# Nanobody substitutions at an acylphosphatase interface

The target is an acylphosphatase from Gammaproteobacteria: MVRRREWRVCGRVQGVWFRGATRQQGRRLGVSGVARNRVDGSVQVIAEGSDEALQKLAQWLQVGPEHARVDSVVDIDPPSGETLDDGFYVA

The starting nanobody, numbered sequentially along its chain: EVQLQESGGGLVQAGGSLRLSCAASGSTSSISAMGWYRQAPGKQREVVAVIFNDGWTYYVDSVKGRFTISRDNAKNTVYLQMNSLKPEDTAVYYCNVIILRRYLRREWGKGTLVTVSS

All structures and binding changes here are computed predictions, not laboratory measurements.

## The CDR loops and the target's helix

Would a design with leucine in place of Phe52 (CDR2) and tyrosine in place of Arg106 (CDR3) bind better than the starting nanobody?

Prediction: Probably not; it falls far short. Phe52 originally rests on the target's helical Gln59 and Val63, while Arg106 hydrogen-bonds to the backbone of target Gln62 and Val70. The new design has no reliable placement, and either substitution could be responsible.

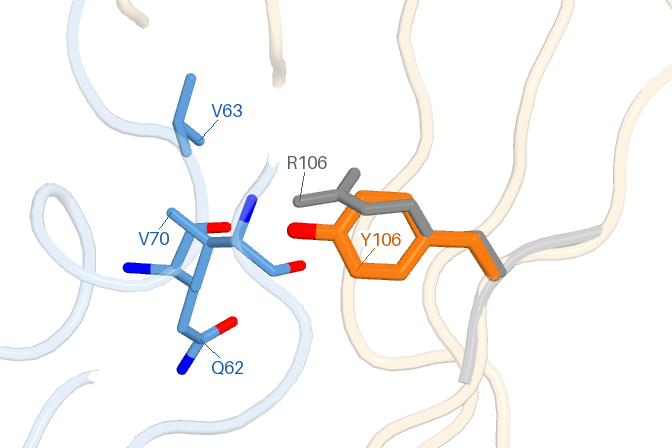
Tyrosine in place of Arg106, overlaid on the earlier pose near target Gln62, Val63 and Val70, with the old side chain gray, the new orange and the target blue. Here and below, any dashes link polar atoms that lie close in one sampled model; the text goes by what most predictions agree on, which may be fewer bonds.

Do asparagine in place of Asp54 (CDR2) and glycine in place of Leu100 (CDR3) increase binding, decrease it or leave it unchanged?

Prediction: Increased, making this the current lead. Asn54 keeps the hydrogen bond to target Gln59, and Gly100 gives up only a glancing contact with Gln62. Binder Ser32 loses its bond to Gln62, but Arg102 gains a backbone pairing with target Val73, and Tyr103 packs against Ser72. Glycine's flexibility may help CDR3 settle along this strand.

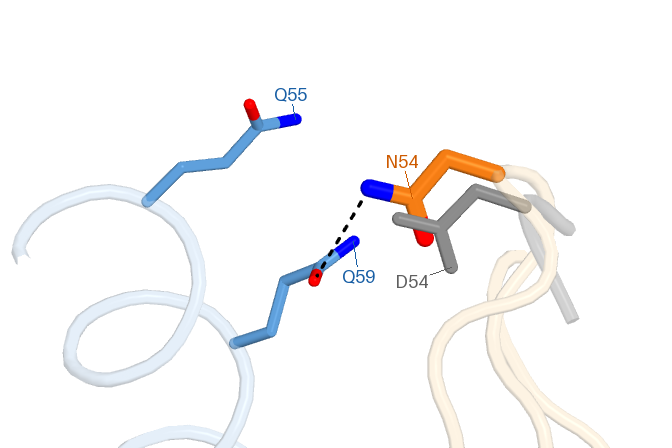
Asparagine in place of Asp54, beside target Gln55 and Gln59.

Is binding favoured by threonine in place of both Ser32 (CDR1) and Asn54, with glutamate in place of Tyr103 (CDR3)?

Prediction: It is disfavoured. Position 32 still only brushes target Gln62, and Thr54 adds packing to its bond with Gln59. Glu103, however, merely grazes target Asp71 and Ser72, so losing the ring's packing may outweigh that gain.

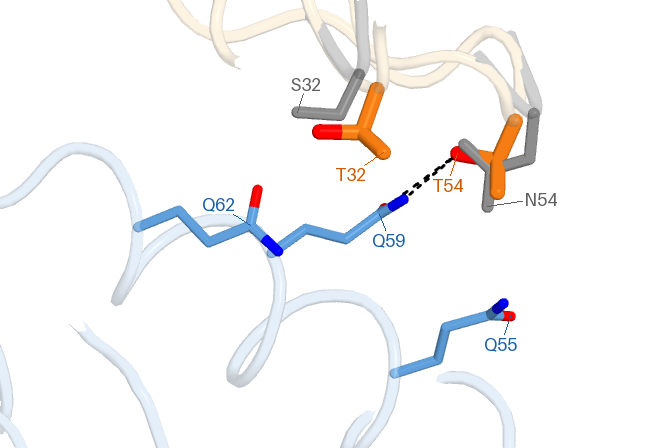
Threonine in place of Asn54 and Ser32, near target Gln55, Gln59 and Gln62.

Might asparagine in place of Leu104 (CDR3) and lysine in place of Arg106 make a weaker binder?

Prediction: Yes, much weaker, with no dependable pose. In the current lead, Leu104 packs against target Gln62 and Asp71 and pairs with the latter's backbone. Asparagine is less suited to packing, and lysine may be unable to bridge two backbone sites as arginine does.

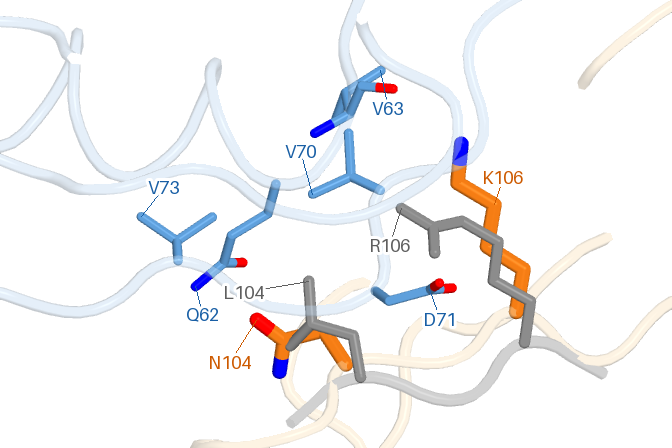
Asparagine in place of Leu104 and lysine in place of Arg106, overlaid on the earlier pose near target Gln62, Val70 and Asp71.

Would leucine in place of Ser32, tyrosine in place of Arg102 (CDR3) and lysine in place of Tyr103 beat the current lead?

Prediction: Probably not; the design falls far behind and cannot be placed reliably. The original residues skim target Gln62, pair with Val73 and pack on Ser72, respectively. Backbone pairing needs no particular side chain, so these contacts do not fully explain the drop.

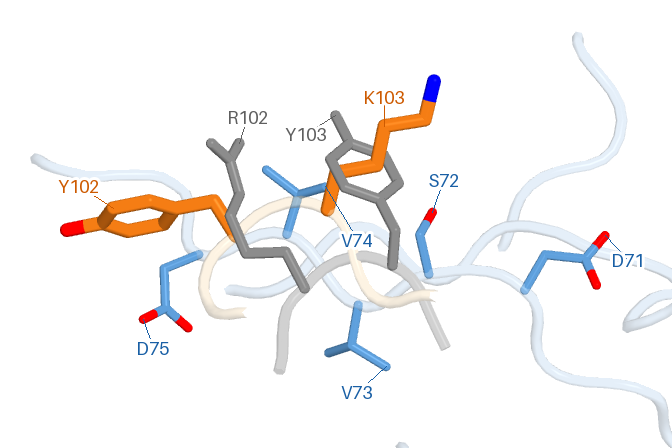
Tyrosine in place of Arg102 and lysine in place of Tyr103, along target Asp71 to Asp75.

How does binding change with tyrosine in place of both Ser32 and Val50 (CDR2), plus arginine in place of Asn54?

Prediction: It decreases sharply, and the pose becomes uncertain. In the current lead, Ser32 lies by target Gln62, Val50 packs on Val63 and Asn54 bonds to Gln59. Three bulkier side chains may crowd the helix.

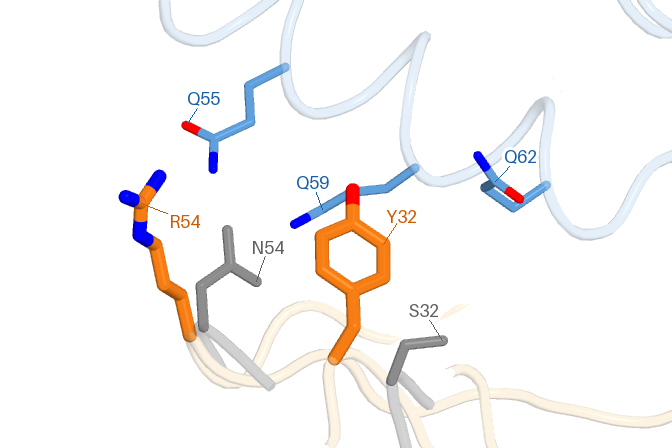
Tyrosine in place of Ser32 and arginine in place of Asn54, near target Gln55, Gln59 and Gln62.

Do methionine in place of Trp56 and tryptophan in place of Tyr58, both in CDR2, favour binding when combined with leucine in place of Arg106?

Prediction: They strongly disfavour it, leaving no trustworthy pose. Binder Trp56 normally covers target Lys56, Gln59 and Trp60, and Tyr58 also meets Trp60. Methionine lacks that broad flat surface, and leucine cannot supply Arg106's side-chain hydrogen bonds; either could matter.

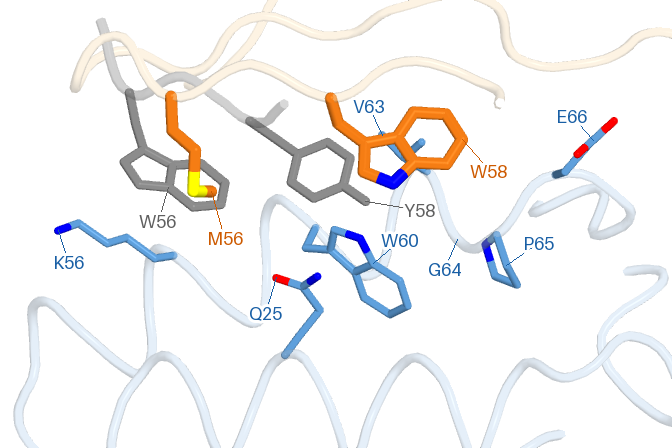
Tryptophan in place of Tyr58 and methionine in place of Trp56, near target Lys56, Trp60 and Val63.

Is the nanobody weakened by glycine in place of Phe52, phenylalanine in place of Asn54 and serine in place of Leu104?

Prediction: Yes, greatly, and its placement is unresolved. Gly52 has no side chain to offer target Gln59 and Val63, Phe54 cannot reproduce the bond to Gln59, and Ser104 has little bulk for Gln62 and Asp71. Their separate costs are unknown.

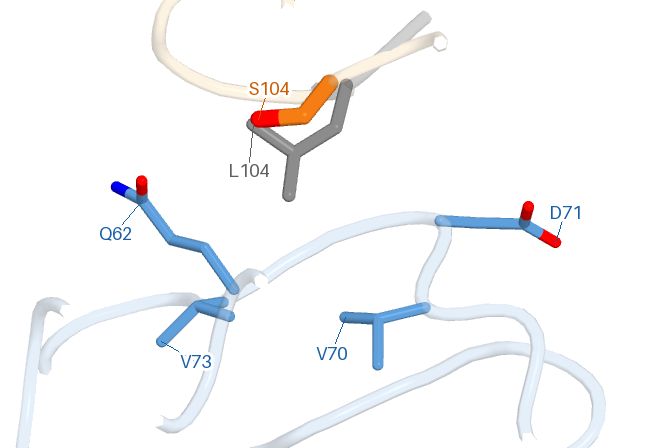
Serine in place of Leu104, overlaid on the earlier pose near target Gln62, Val70, Asp71 and Val73.

## CDR3 and the target's strand

Would leucine in place of both Tyr58 and Tyr103, with phenylalanine in place of Arg102, outperform the current lead?

Prediction: Probably not; it falls short. Leu58 touches target Val63 as well as Trp60, and Phe102 preserves the pairing with Val73. But Leu103 only skims Asp71 and Ser72, and two framework contacts disappear: binder Gln44's hydrogen bond to target His67 and binder Asp61's salt bridge to target Arg28. These losses may explain the decline.

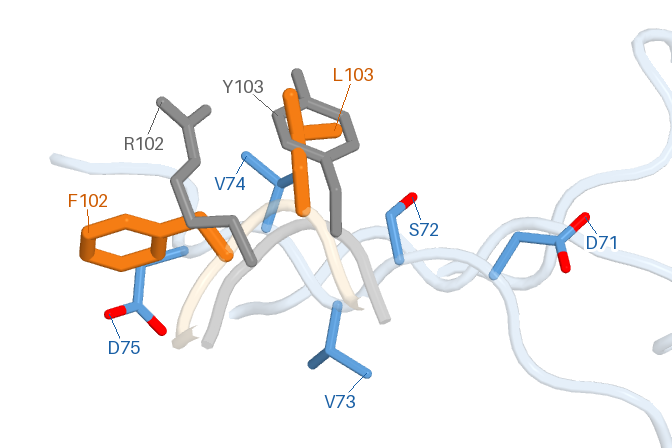
Phenylalanine in place of Arg102 and leucine in place of Tyr103, along target Asp71 to Asp75.

What happens to binding with leucine in place of Tyr103, glutamate in place of Leu104 and lysine in place of Arg106?

Prediction: It drops steeply, with no credible pose. The substitutions replace the side chains meeting target Ser72, Gln62, Asp71 and Val70. Glu104 might also be repelled by the acidic Asp71.

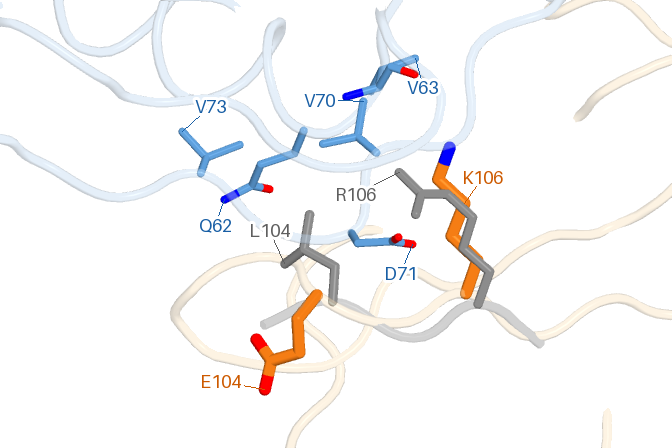
Glutamate in place of Leu104 and lysine in place of Arg106, overlaid on the earlier pose near target Gln62, Val70 and Asp71.

Do glycine in place of Ala33 (CDR1), threonine in place of Asn54 and glutamate in place of Tyr103 favour or disfavour binding?

Prediction: They favour it, and this design becomes the current lead. Thr54 retains the bond to target Gln59, but the pose shifts: position 103 moves from Ser72 to Val74, and Leu104's backbone pairs with Val73. Framework Tyr37 and Gln44 gain target Arg69 and Arg12, respectively, while contacts from Gln44 to His67, Trp56 to Lys56 and Tyr58 to Trp60 lapse.

Thr54 and Glu103 fared poorly alongside Thr32, so context matters. Position 33 has no steady target contact as either residue, suggesting that any help from glycine is indirect.

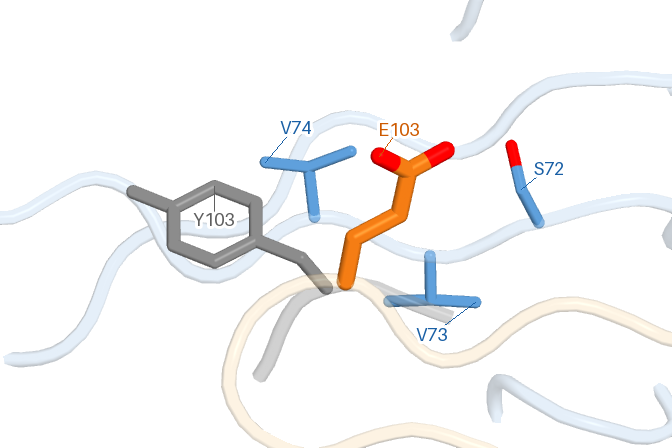
Glutamate in place of Tyr103 near target Ser72, Val73 and Val74, with the old binder overlaid on the new pose.

Might methionine in place of Tyr58, threonine in place of Glu103 and isoleucine in place of Leu104 weaken binding?

Prediction: Not weaker but stronger, so all three carry forward. Met58 maintains packing on target Val63. Thr103 stays on Val74 and adds a bond to Asp75's backbone, while Ile104 extends its packing from Gln62 to Ser72 and Val73. Both are β-branched, a shape that favours strands and may steady the pairing. Binder Arg102 trades its backbone bond with Asp75 for packing there, near the like-charged target Arg5, and Trp56 leaves target Trp60.

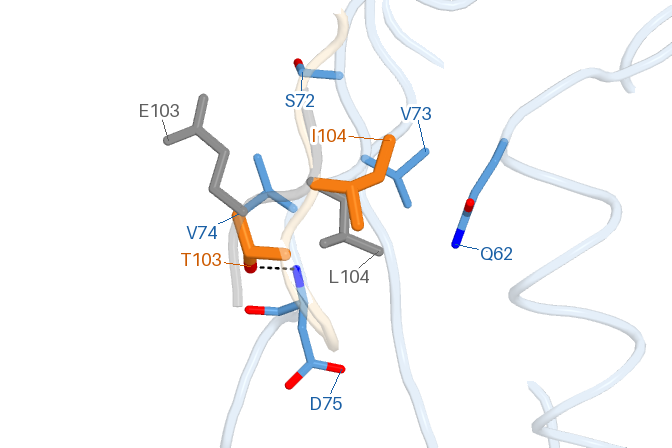
Isoleucine in place of Leu104 and threonine in place of Glu103, near target Gln62 and Ser72 to Asp75.

## Between helix and strand

Would leucine in place of Phe52, alanine in place of Thr103 and phenylalanine in place of Ile104 improve on the current lead?

Prediction: Probably not; it trails badly. Leu52 keeps target Gln59 but loses Gln62 and Val63. Ala103, lacking a hydroxyl, loses the bond to Asp75, and Phe104 no longer packs on Ser72. Removing both β-branched residues may loosen the strand pairing.

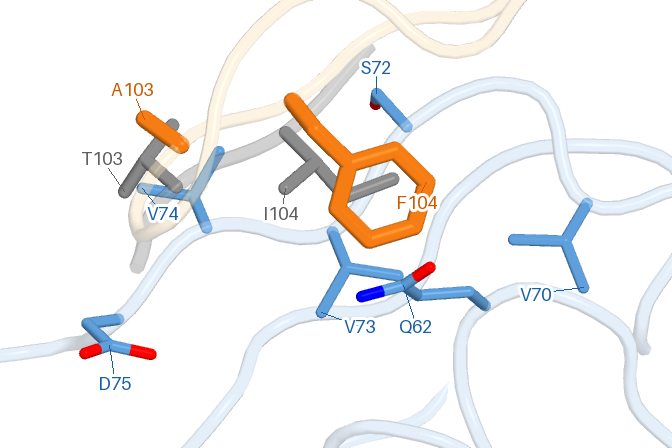
Phenylalanine in place of Ile104 and alanine in place of Thr103, near target Gln62 and Ser72 to Asp75.

Does binding rise, fall or hold with valine in place of Arg102 and serine in place of Ile104?

Prediction: It falls a long way. Val102 bonds to target Asp75's backbone but forfeits arginine's salt bridge to that residue. Ser104 gains hydrogen bonds to Gln62 and Val73 yet loses its packing. Binder Thr103's bond to Asp75 and Arg106's pairing with Asp71 also go. The new polar contacts apparently cannot compensate.

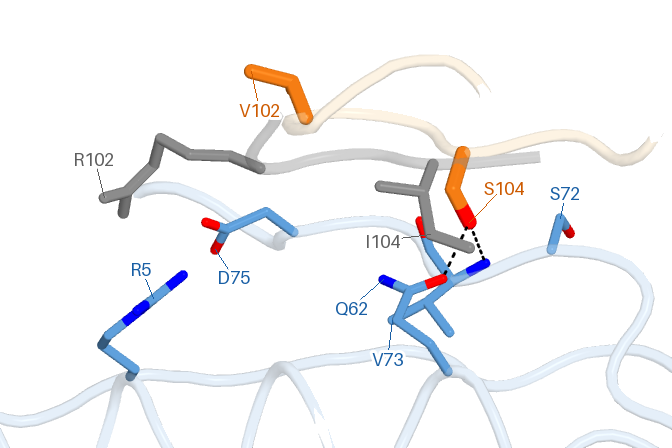
Serine in place of Ile104 and valine in place of Arg102, near target Arg5, Gln62, Val73 and Asp75.

Is binding helped or hindered by leucine in place of both Phe52 and Arg102, with arginine in place of Ile104?

Prediction: It is severely hindered. Leu52 again reaches only target Gln59, and Arg104 keeps Gln62 and the backbone pairing but stops packing on Ser72 and Val73. Leu102 loses the salt bridge to Asp75, and Thr103's bond there disappears too. Relieving repulsion from target Arg5 seems insufficient to offset these losses.

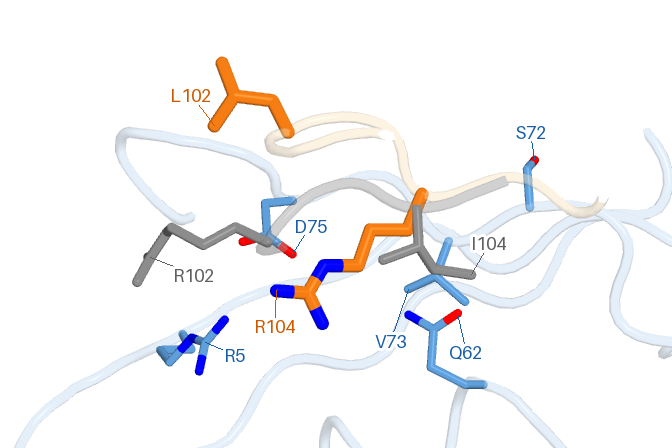
Arginine in place of Ile104 and leucine in place of Arg102, near target Arg5, Gln62, Val73 and Asp75.

Could isoleucine in place of Phe52, threonine in place of Ile104 and histidine in place of Arg106 give a weaker binder?

Prediction: No, a stronger one, which becomes the current lead. Thr104 gives up packing on target Ser72 and Val73, but keeps its branched shape and backbone pairing, and both packs on and bonds to Gln62. His106 preserves arginine's contacts, adding a bond to Gln62's side chain and packing on Val70. Ile52 only grazes Gln59, while binder Trp56 picks up target Trp60 and Val63, so extensive contact from position 52 seems dispensable.

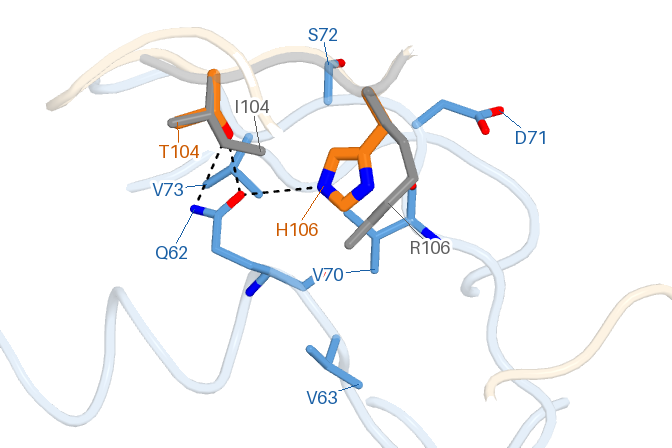
Histidine in place of Arg106 and threonine in place of Ile104, near target Gln62, Val63 and Val70 to Val73.

Would tyrosine in place of Met58, leucine in place of Thr104 and arginine in place of His106 surpass the current lead?

Prediction: Probably not; restoring these starting residues sets it far back. Tyr58 still meets target Val63, but both bonds to Gln62's side chain vanish, along with position 106's packing on Val70 and Trp56's on target Trp60. This suggests that the compact polar pair matters, though position 58 may contribute.

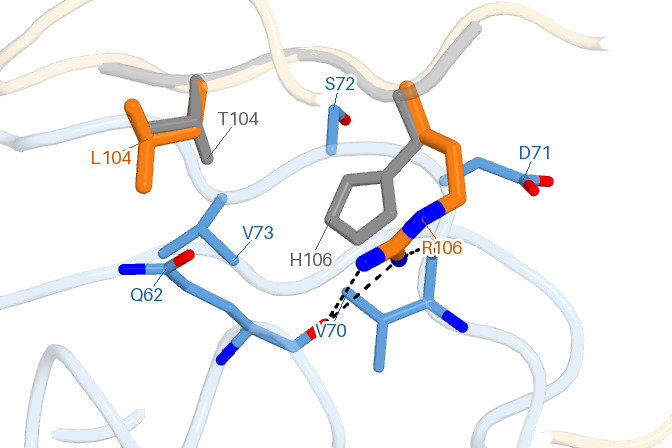
Arginine in place of His106 and leucine in place of Thr104, near target Gln62 and Val70 to Val73.

## The whole interface

The best design carries Gly33, Ile52, Thr54, Met58, Gly100, Thr103, Thr104 and His106. It has a confidently modelled interface and is predicted to bind far better than the start: EVQLQESGGGLVQAGGSLRLSCAASGSTSSISGMGWYRQAPGKQREVVAVIINTGWTMYVDSVKGRFTISRDNAKNTVYLQMNSLKPEDTAVYYCNVIIGRRTTRHEWGKGTLVTVSS

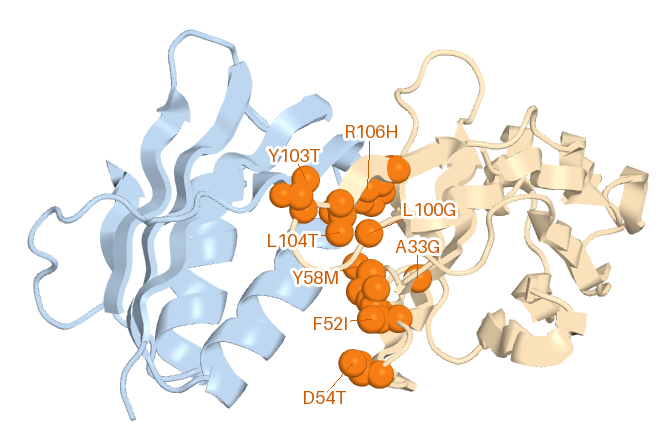
The final complex, with the target pale blue, the binder pale orange and side chains that differ from the start as orange spheres.

The predictions favour a CDR3 that pairs with the target's strand at Asp71 and Val73 while gripping Gln62 on the helix. Position 104 does best with a β-branched side chain, and 106 with histidine, which combines packing and hydrogen bonding. Thr103's hydroxyl and Arg102's positive charge both suit target Asp75.

On the helix, the favoured arrangement is a small hydrogen-bonding residue at 54 for target Gln59, tryptophan at 56 against target Trp60, and nonpolar residues at 47, 50 and 58 around target Val63. Framework Tyr37 and Trp108 add packing on target Arg69.

Designs fare poorly in the predictions when they lose Arg102, put leucine or glycine at 52, add bulk at 32, place a charged, aromatic or unbranched polar side chain at 104, or use lysine, leucine or tyrosine at 106. Every substitution comes with others, so these preferences are inferred from combinations.